The target is a histidine phosphatase family protein from Bacteroidota: MKTLTLVRHAKSAPASIGQNDFDRPLNEKGLIDATVMAQRIAGRNIPINLFVCSPALRAMQTCKAFCDVYNFDIANIVSVKKLYNAHRIVFYDIVEELNNAIDHIALFAHNPGITQFINDLVPQFSVDNMPTCGVMSVAINTKTWAKFEAAEKQLLVFDYPKNMQNL

The starting design is a 77-residue minibinder: MSPRDLSPADRARIDAAVARLRAMIERILGGRLPPDDVERLASKFRRKLVYGGSPEVTEPLIEATLAEFEAIIRELR

Folding the sequences together gives this model.
Amino acid sequence: MKTLTLVRHAKSAPASIGQNDFDRPLNEKGLIDATVMAQRIAGRNIPINLFVCSPALRAMQTCKAFCDVYNFDIANIVSVKKLYNAHRIVFYDIVEELNNAIDHIALFAHNPGITQFINDLVPQFSVDNMPTCGVMSVAINTKTWAKFEAAEKQLLVFDYPKNMQNL
Amino acid sequence: MSPRDLSPADRARIDAAVARLRAMIERILGGRLPPDDVERLASKFRRKLVYGGSPEVTEPLIEATLAEFEAIIRELR
């Protein structure tokens, strides 16, 4: 049994004139939301043993907040250039090449590709738009990541900062 | 789109097309490709048919996609 956790980066600051999109940081709300969402997901006993992240600053800051809650050494975050503004198909490519020895992996990435990807995974699940710091975890009935697309999947959690269940 | 959103006819055509791809891999590479790499190629091929922009999975689309993948497979020889 494998677990994939998908996180859209938290709310970022508006771009300043001349600022590289790559370097846009989280705003204050985004920093708070990242820790809160990490605590909610850890509190549901969702396992994560490897953190895989877009190199964009906003994604890395979100990932680091989750790492802090999970007591994962941030030096071991796997930065993947292809996750930066990745299209749906790129998510499959990345997941299918993950190390089979690691069963519980989180990916930190961006809209619109992450929305399109999560809408493929579980029957009767879809959202119009993955919210900032939205989290989806799925259990995947496979022994190898190469079989990810065809494997049966079960929704473990879908949650986000403004979810009414937590108000 | 997921396989669940496809018509039964499109799903059957895709499954048959994937079988054609697997036969091509065997013919050209003769079992030299590791099983996980065969599965990755089959998955990429299937996604190309599902997400290729056509509302239907047609034989012209399948043939064009097989030709694209044949070129990739021959590079692996």

The site centres on an acidic helical stretch of the target carrying Asp93, Glu96 and Glu97. Arg88, Tyr92 and Asp120 lie toward one end, Ala146 and Lys147 toward the other, and Glu149 alongside. The binder meets this surface with its second helix. No binder here has been made or tested; all structures and binding effects are computed. Each variant carries one binder substitution and is compared with the baseline, the best design so far.

How would you categorise Arg40Asn: affinity-enhancing, affinity-reducing or neutral? Strongly affinity-reducing, by prediction. The binder's Arg40, on the second helix, hydrogen-bonds to the backbone of the target's Glu96 and lies against Glu96, Glu97 and Ala146. With asparagine, the binder has no reliable placement. A short, neutral side chain probably lacks both the reach and the charge for this acidic patch.

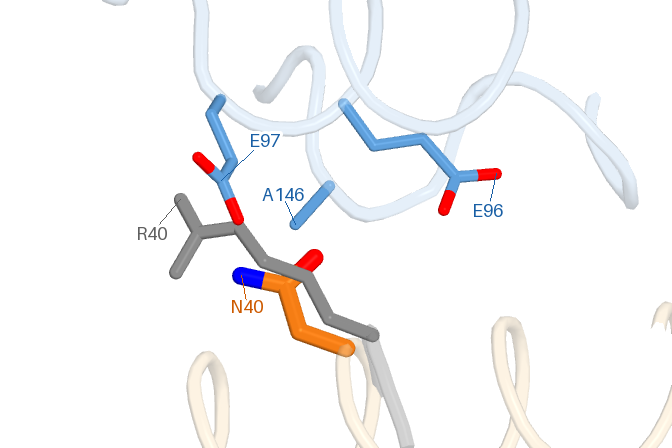
Arg40Asn beside Glu96, Glu97 and Ala146, with the old side chain gray, the new one orange and target residues blue. Each close-up shows one of several predicted models, with close polar atoms joined by dashes; the discussion ignores those that don't recur across predictions.

With Tyr51Lys, would you expect a stronger or a weaker binder? A much weaker one is predicted. Tyr51, farther along the same helix, rests against the target's Arg88 and hydrogen-bonds to Asp120. The lysine variant docks only uncertainly. Lysine might pair with Asp120, but it gives up the flat ring and could bring positive charge near Arg88.

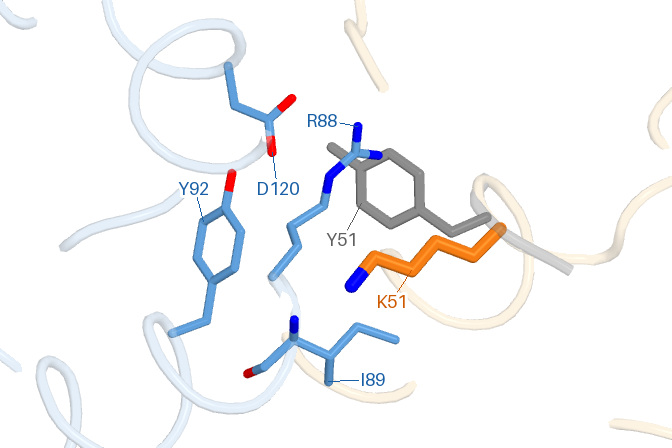
Tyr51Lys, overlaid on the baseline pose, near the target's Arg88, Tyr92 and Asp120.

Suppose a colleague asks you to check Pro55Glu: is it a better binder than the baseline? No, it is predicted to be far poorer. Pro55 sits in a binder loop with no lasting target contact, yet glutamate there leaves the binding mode unresolved. The contacts do not explain this, though proline's rigidity may help shape the loop.

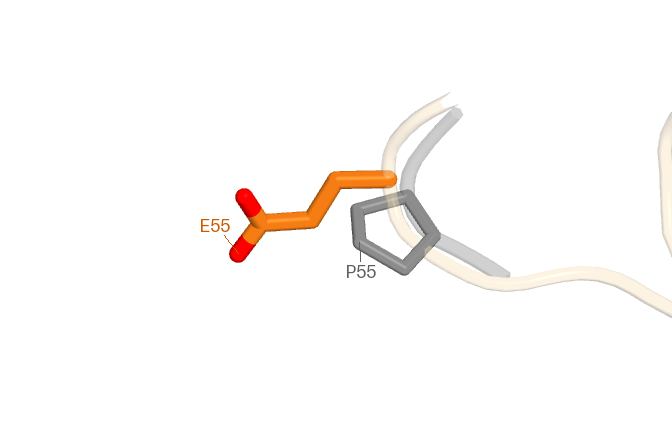
Pro55Glu, overlaid on the baseline pose, with no target residue near enough to draw.

What happens to predicted affinity with Arg47Ala? It falls sharply. From the second helix, Arg47 forms salt bridges with the target's Asp93, Glu96 and Glu149 and leans on Tyr92 and Glu149. No dependable complex emerges with alanine, whose methyl group presumably leaves those clustered carboxylates without their partner.

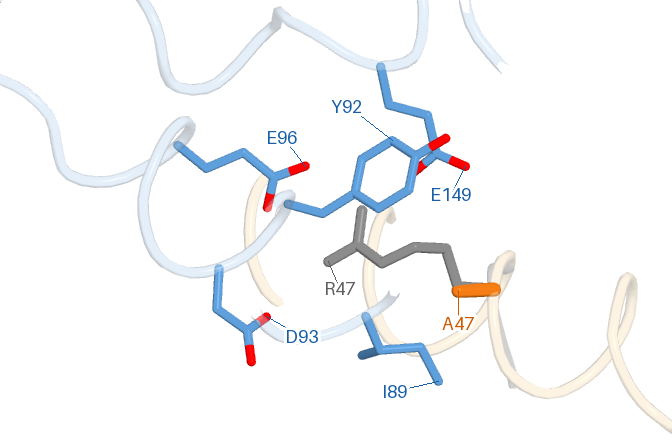
Arg47Ala, overlaid on the baseline pose, among the target's Tyr92, Asp93, Glu96 and Glu149.

Where would you class Arg47Ile? As strongly affinity-reducing in the model, again without a settled placement. Isoleucine offers more nonpolar surface than alanine, but it cannot form salt bridges either. Together the two variants suggest that this position needs arginine's charge and length.

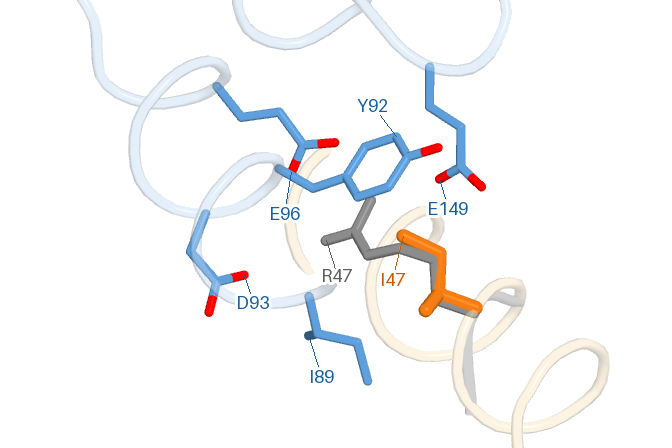
Arg47Ile, overlaid on the baseline pose, among the target's Tyr92, Asp93, Glu96 and Glu149.

Does Tyr51Glu make the binder stronger or weaker? Far weaker, the prediction says, and its position on the target becomes uncertain. Glutamate could attract the target's Arg88 but would repel Asp120, tyrosine's hydrogen-bond partner. Since both charges fare badly here, losing the neutral aromatic side chain is the likelier shared cause.

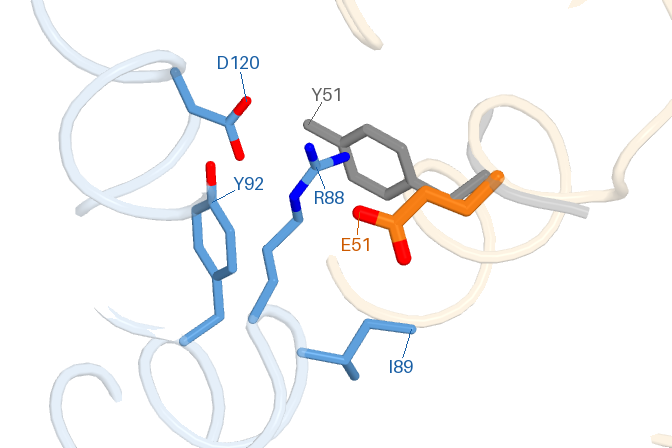
Tyr51Glu, overlaid on the baseline pose, near the target's Arg88, Tyr92 and Asp120.

Is the Lys44Leu version a better binder? No, a much poorer one in the calculation. Lys44, also on the second helix, only grazes the target's Asp93, yet the leucine variant finds no convincing fit. So faint a contact hardly explains the loss, but positive charge near an acidic surface can help even without close pairing.

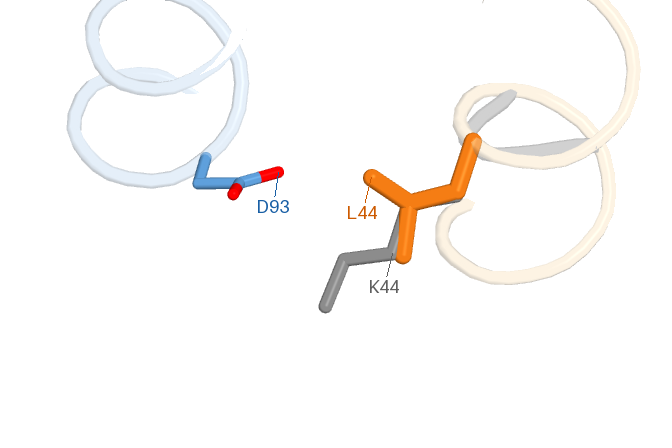
Lys44Leu, overlaid on the baseline pose, beside the target's Asp93.

How does predicted affinity respond to Tyr51His? It drops steeply, and the docking is again unreliable. Histidine keeps an aromatic ring and can hydrogen-bond, but it is shorter. All the replacements are consistent with a need for tyrosine's particular shape: a broad ring against the target's Arg88 and a hydroxyl that reaches Asp120.

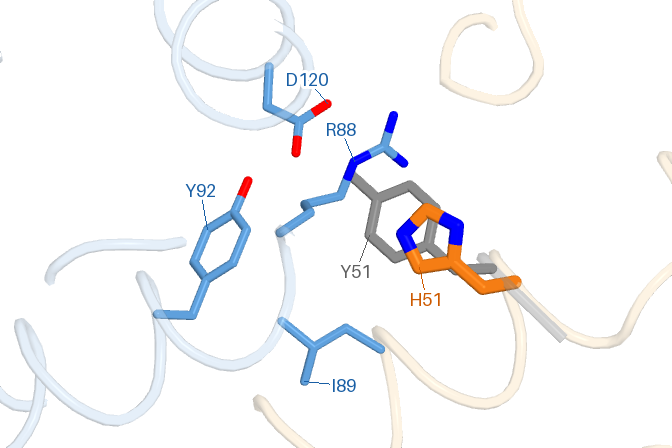
Tyr51His, overlaid on the baseline pose, near the target's Arg88, Tyr92 and Asp120.

Is Arg4Lys enhancing, reducing or neutral? It is predicted to enhance affinity. In the binder's N-terminal loop, Arg4 merely brushes the target's Pro123 and Gln124. Lysine instead hydrogen-bonds to the backbone of Asn119, Val122 and Phe125. The charge is unchanged, so shape is the likely reason: a compact ammonium group can nestle among backbone carbonyls where a wide guanidinium may not. Lys4 is carried into the new baseline.

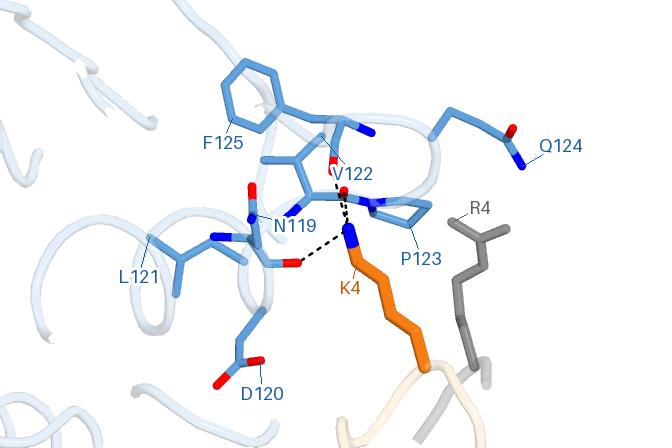
Arg4Lys beside the target segment from Asn119 to Phe125.

Would Asp5Gly give a stronger or a weaker binder? Neither; predicted binding is about the same. This position neighbours Lys4 in the loop, but neither aspartate nor glycine holds any contact with the target, so there seems little to gain or lose. The baseline keeps Asp5.

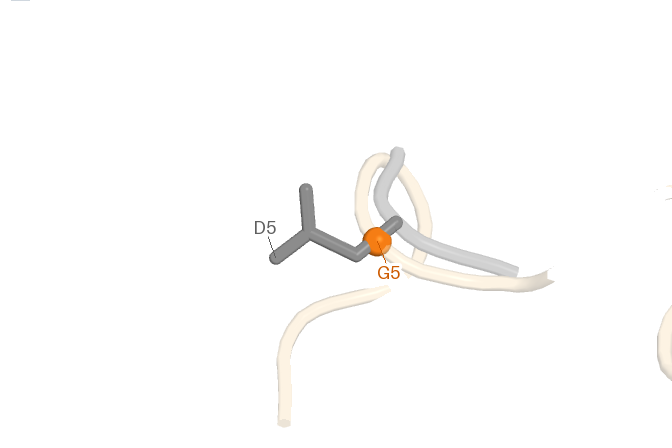
Asp5Gly, with no target residue within drawing range.

Does Lys44Asn bind better than the baseline? No, far worse by prediction. In the current baseline, Lys44 forms a salt bridge with the target's Asp93, while the asparagine variant cannot be placed with any assurance. Polar asparagine does as badly as nonpolar leucine, which points to the long, positive side chain as what matters.

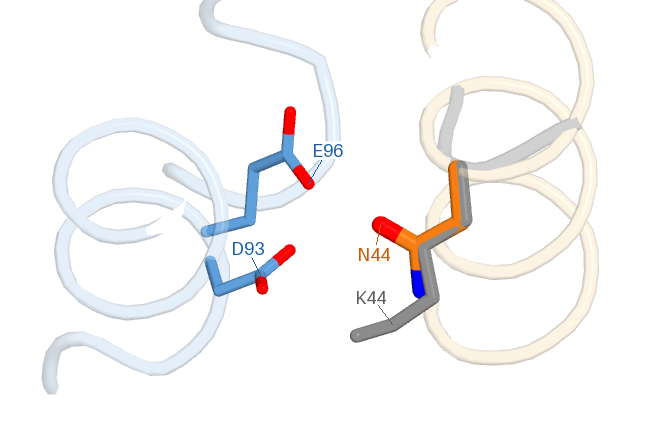
Lys44Asn, overlaid on the baseline pose, near the target's Asp93 and Glu96.

Which way does predicted affinity move with Glu39Arg? It falls. Glu39, on the second helix, lies against the target's Ala146 and Lys147. Arginine still touches Lys147, but sets like charges close together and loses the Ala146 contact. The baseline's salt bridges from binder Arg40 to target Glu97 and from Lys44 to Asp93 also disappear, so the repulsion may be nudging the helix out of place.

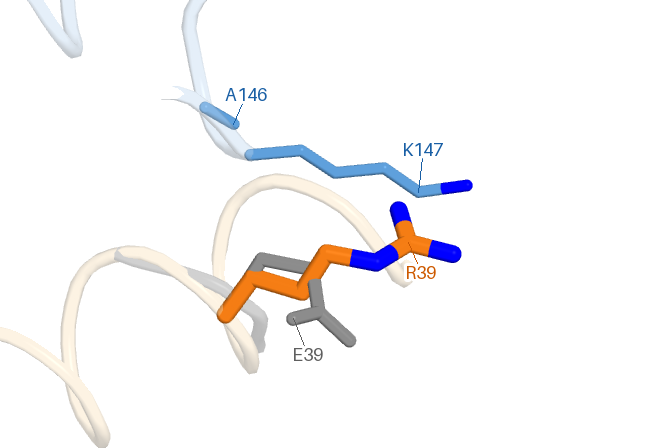
Glu39Arg next to the target's Ala146 and Lys147.

Into which category does Ser43Asp go? Strongly affinity-reducing, as modelled. Ser43, in the middle of the binding helix, lightly touches the target's Glu96, Ala146 and Glu149. With aspartate, no trustworthy arrangement is found. A carboxylate in that gap would probably be repelled by both glutamates.

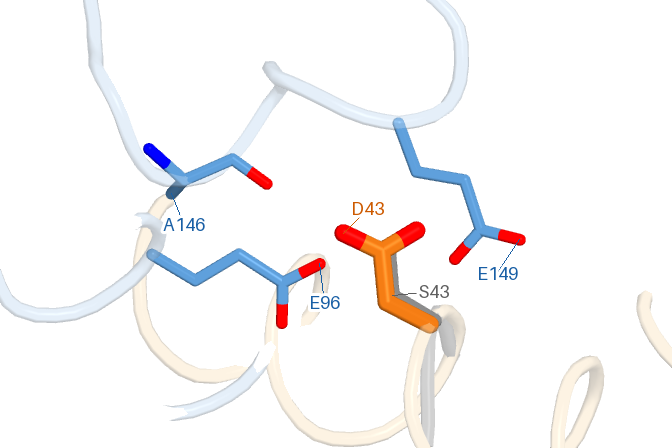
Ser43Asp, overlaid on the baseline pose, among the target's Glu96, Ala146 and Glu149.

If we make Asp36Met, is binding stronger or weaker? It is predicted to be much weaker. Near the start of the second helix, Asp36 hydrogen-bonds to the target's Asn100 and sits against Thr144 and Ala146. Methionine leaves the complex poorly defined, plausibly because it is longer and cannot replace that polar link.

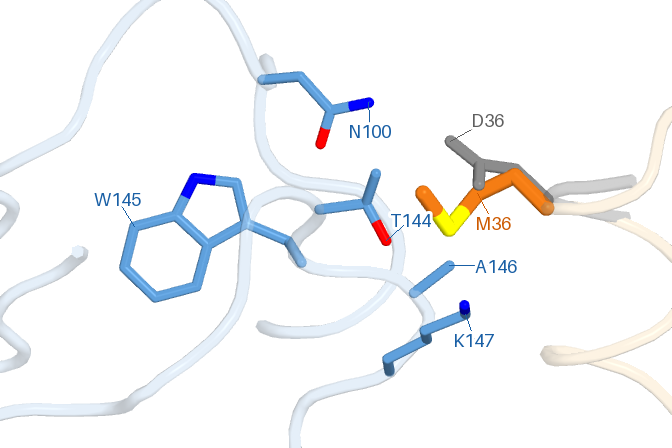
Asp36Met, overlaid on the baseline pose, near the target's Asn100, Thr144 and Ala146.

Asked whether Pro3Leu is the better binder, what would you say? Yes, and by a wide predicted margin. In the N-terminal loop, Pro3 touches the target's Asp120, whereas leucine settles against Tyr92 and Glu149. The binding helix adjusts too: Ser43 now presses on Glu149 and Arg46 gains a salt bridge to it, while Arg47 stops lying against it but keeps its salt bridge. Leucine's nonpolar branch probably suits the tyrosine ring, and removing proline may free the loop to reach it. Leu3 joins Lys4 in the baseline.

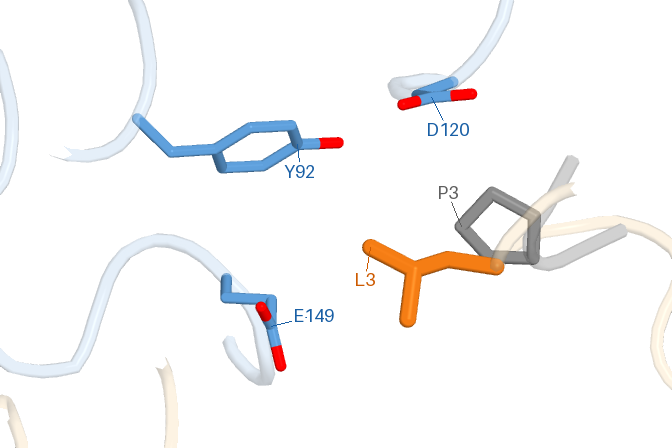
Pro3Leu with the target's Tyr92, Asp120 and Glu149.

What change in predicted affinity follows Met1Arg? It rises. Neither methionine nor arginine at the binder's N-terminus keeps a contact with the target, so the contacts offer no explanation. Long-range attraction to the acidic site is only a guess. Arg1 is retained.

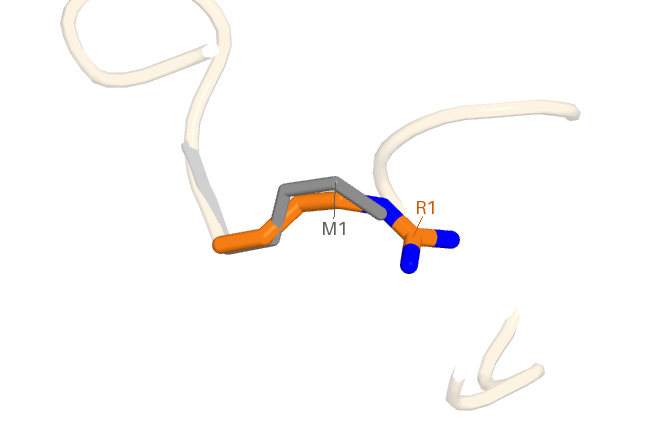
Met1Arg, with no target residue close enough to show.

The best design overall combines Met1Arg, Pro3Leu and Arg4Lys. It is predicted to bind far better than the start, with a confidently modelled interface.

Its sequence is: RSLKDLSPADRARIDAAVARLRAMIERILGGRLPPDDVERLASKFRRKLVYGGSPEVTEPLIEATLAEFEAIIRELR

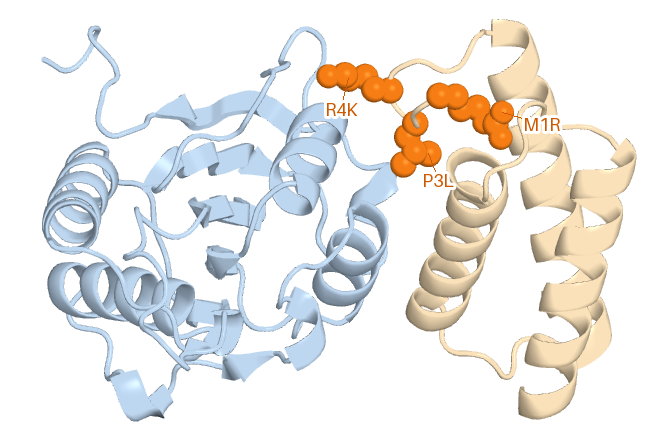
The final complex, with the target pale blue, the binder pale orange and the substituted side chains as orange spheres.

So what does this target want from a binder? The predictions favor long, positive side chains facing its acidic centre: Arg40 at the target's Glu96 and Glu97, Lys44 at Asp93, and Arg47 among Asp93, Glu96 and Glu149, with Arg46 also pairing with Glu149. At the ends of the helix, they favor a short, polar Asp36 that hydrogen-bonds to the target's Asn100 and Thr144, and Tyr51 lying against Arg88 and Ile89 while reaching Asp120. In the N-terminal loop, they favor nonpolar Leu3 on the target's Tyr92 and Lys4 against the backbone of Asn119, Val122 and Phe125. Arg1 and Pro55 are also preferred, for reasons the contacts do not reveal.

They disfavor neutral replacements at binder positions 40, 44 and 47, a charged residue or smaller ring at 51, and a long nonpolar chain at 36. They also argue against matching the target's local charge, whether with an acid at 43, between its glutamates, or a base at 39, beside its Lys147.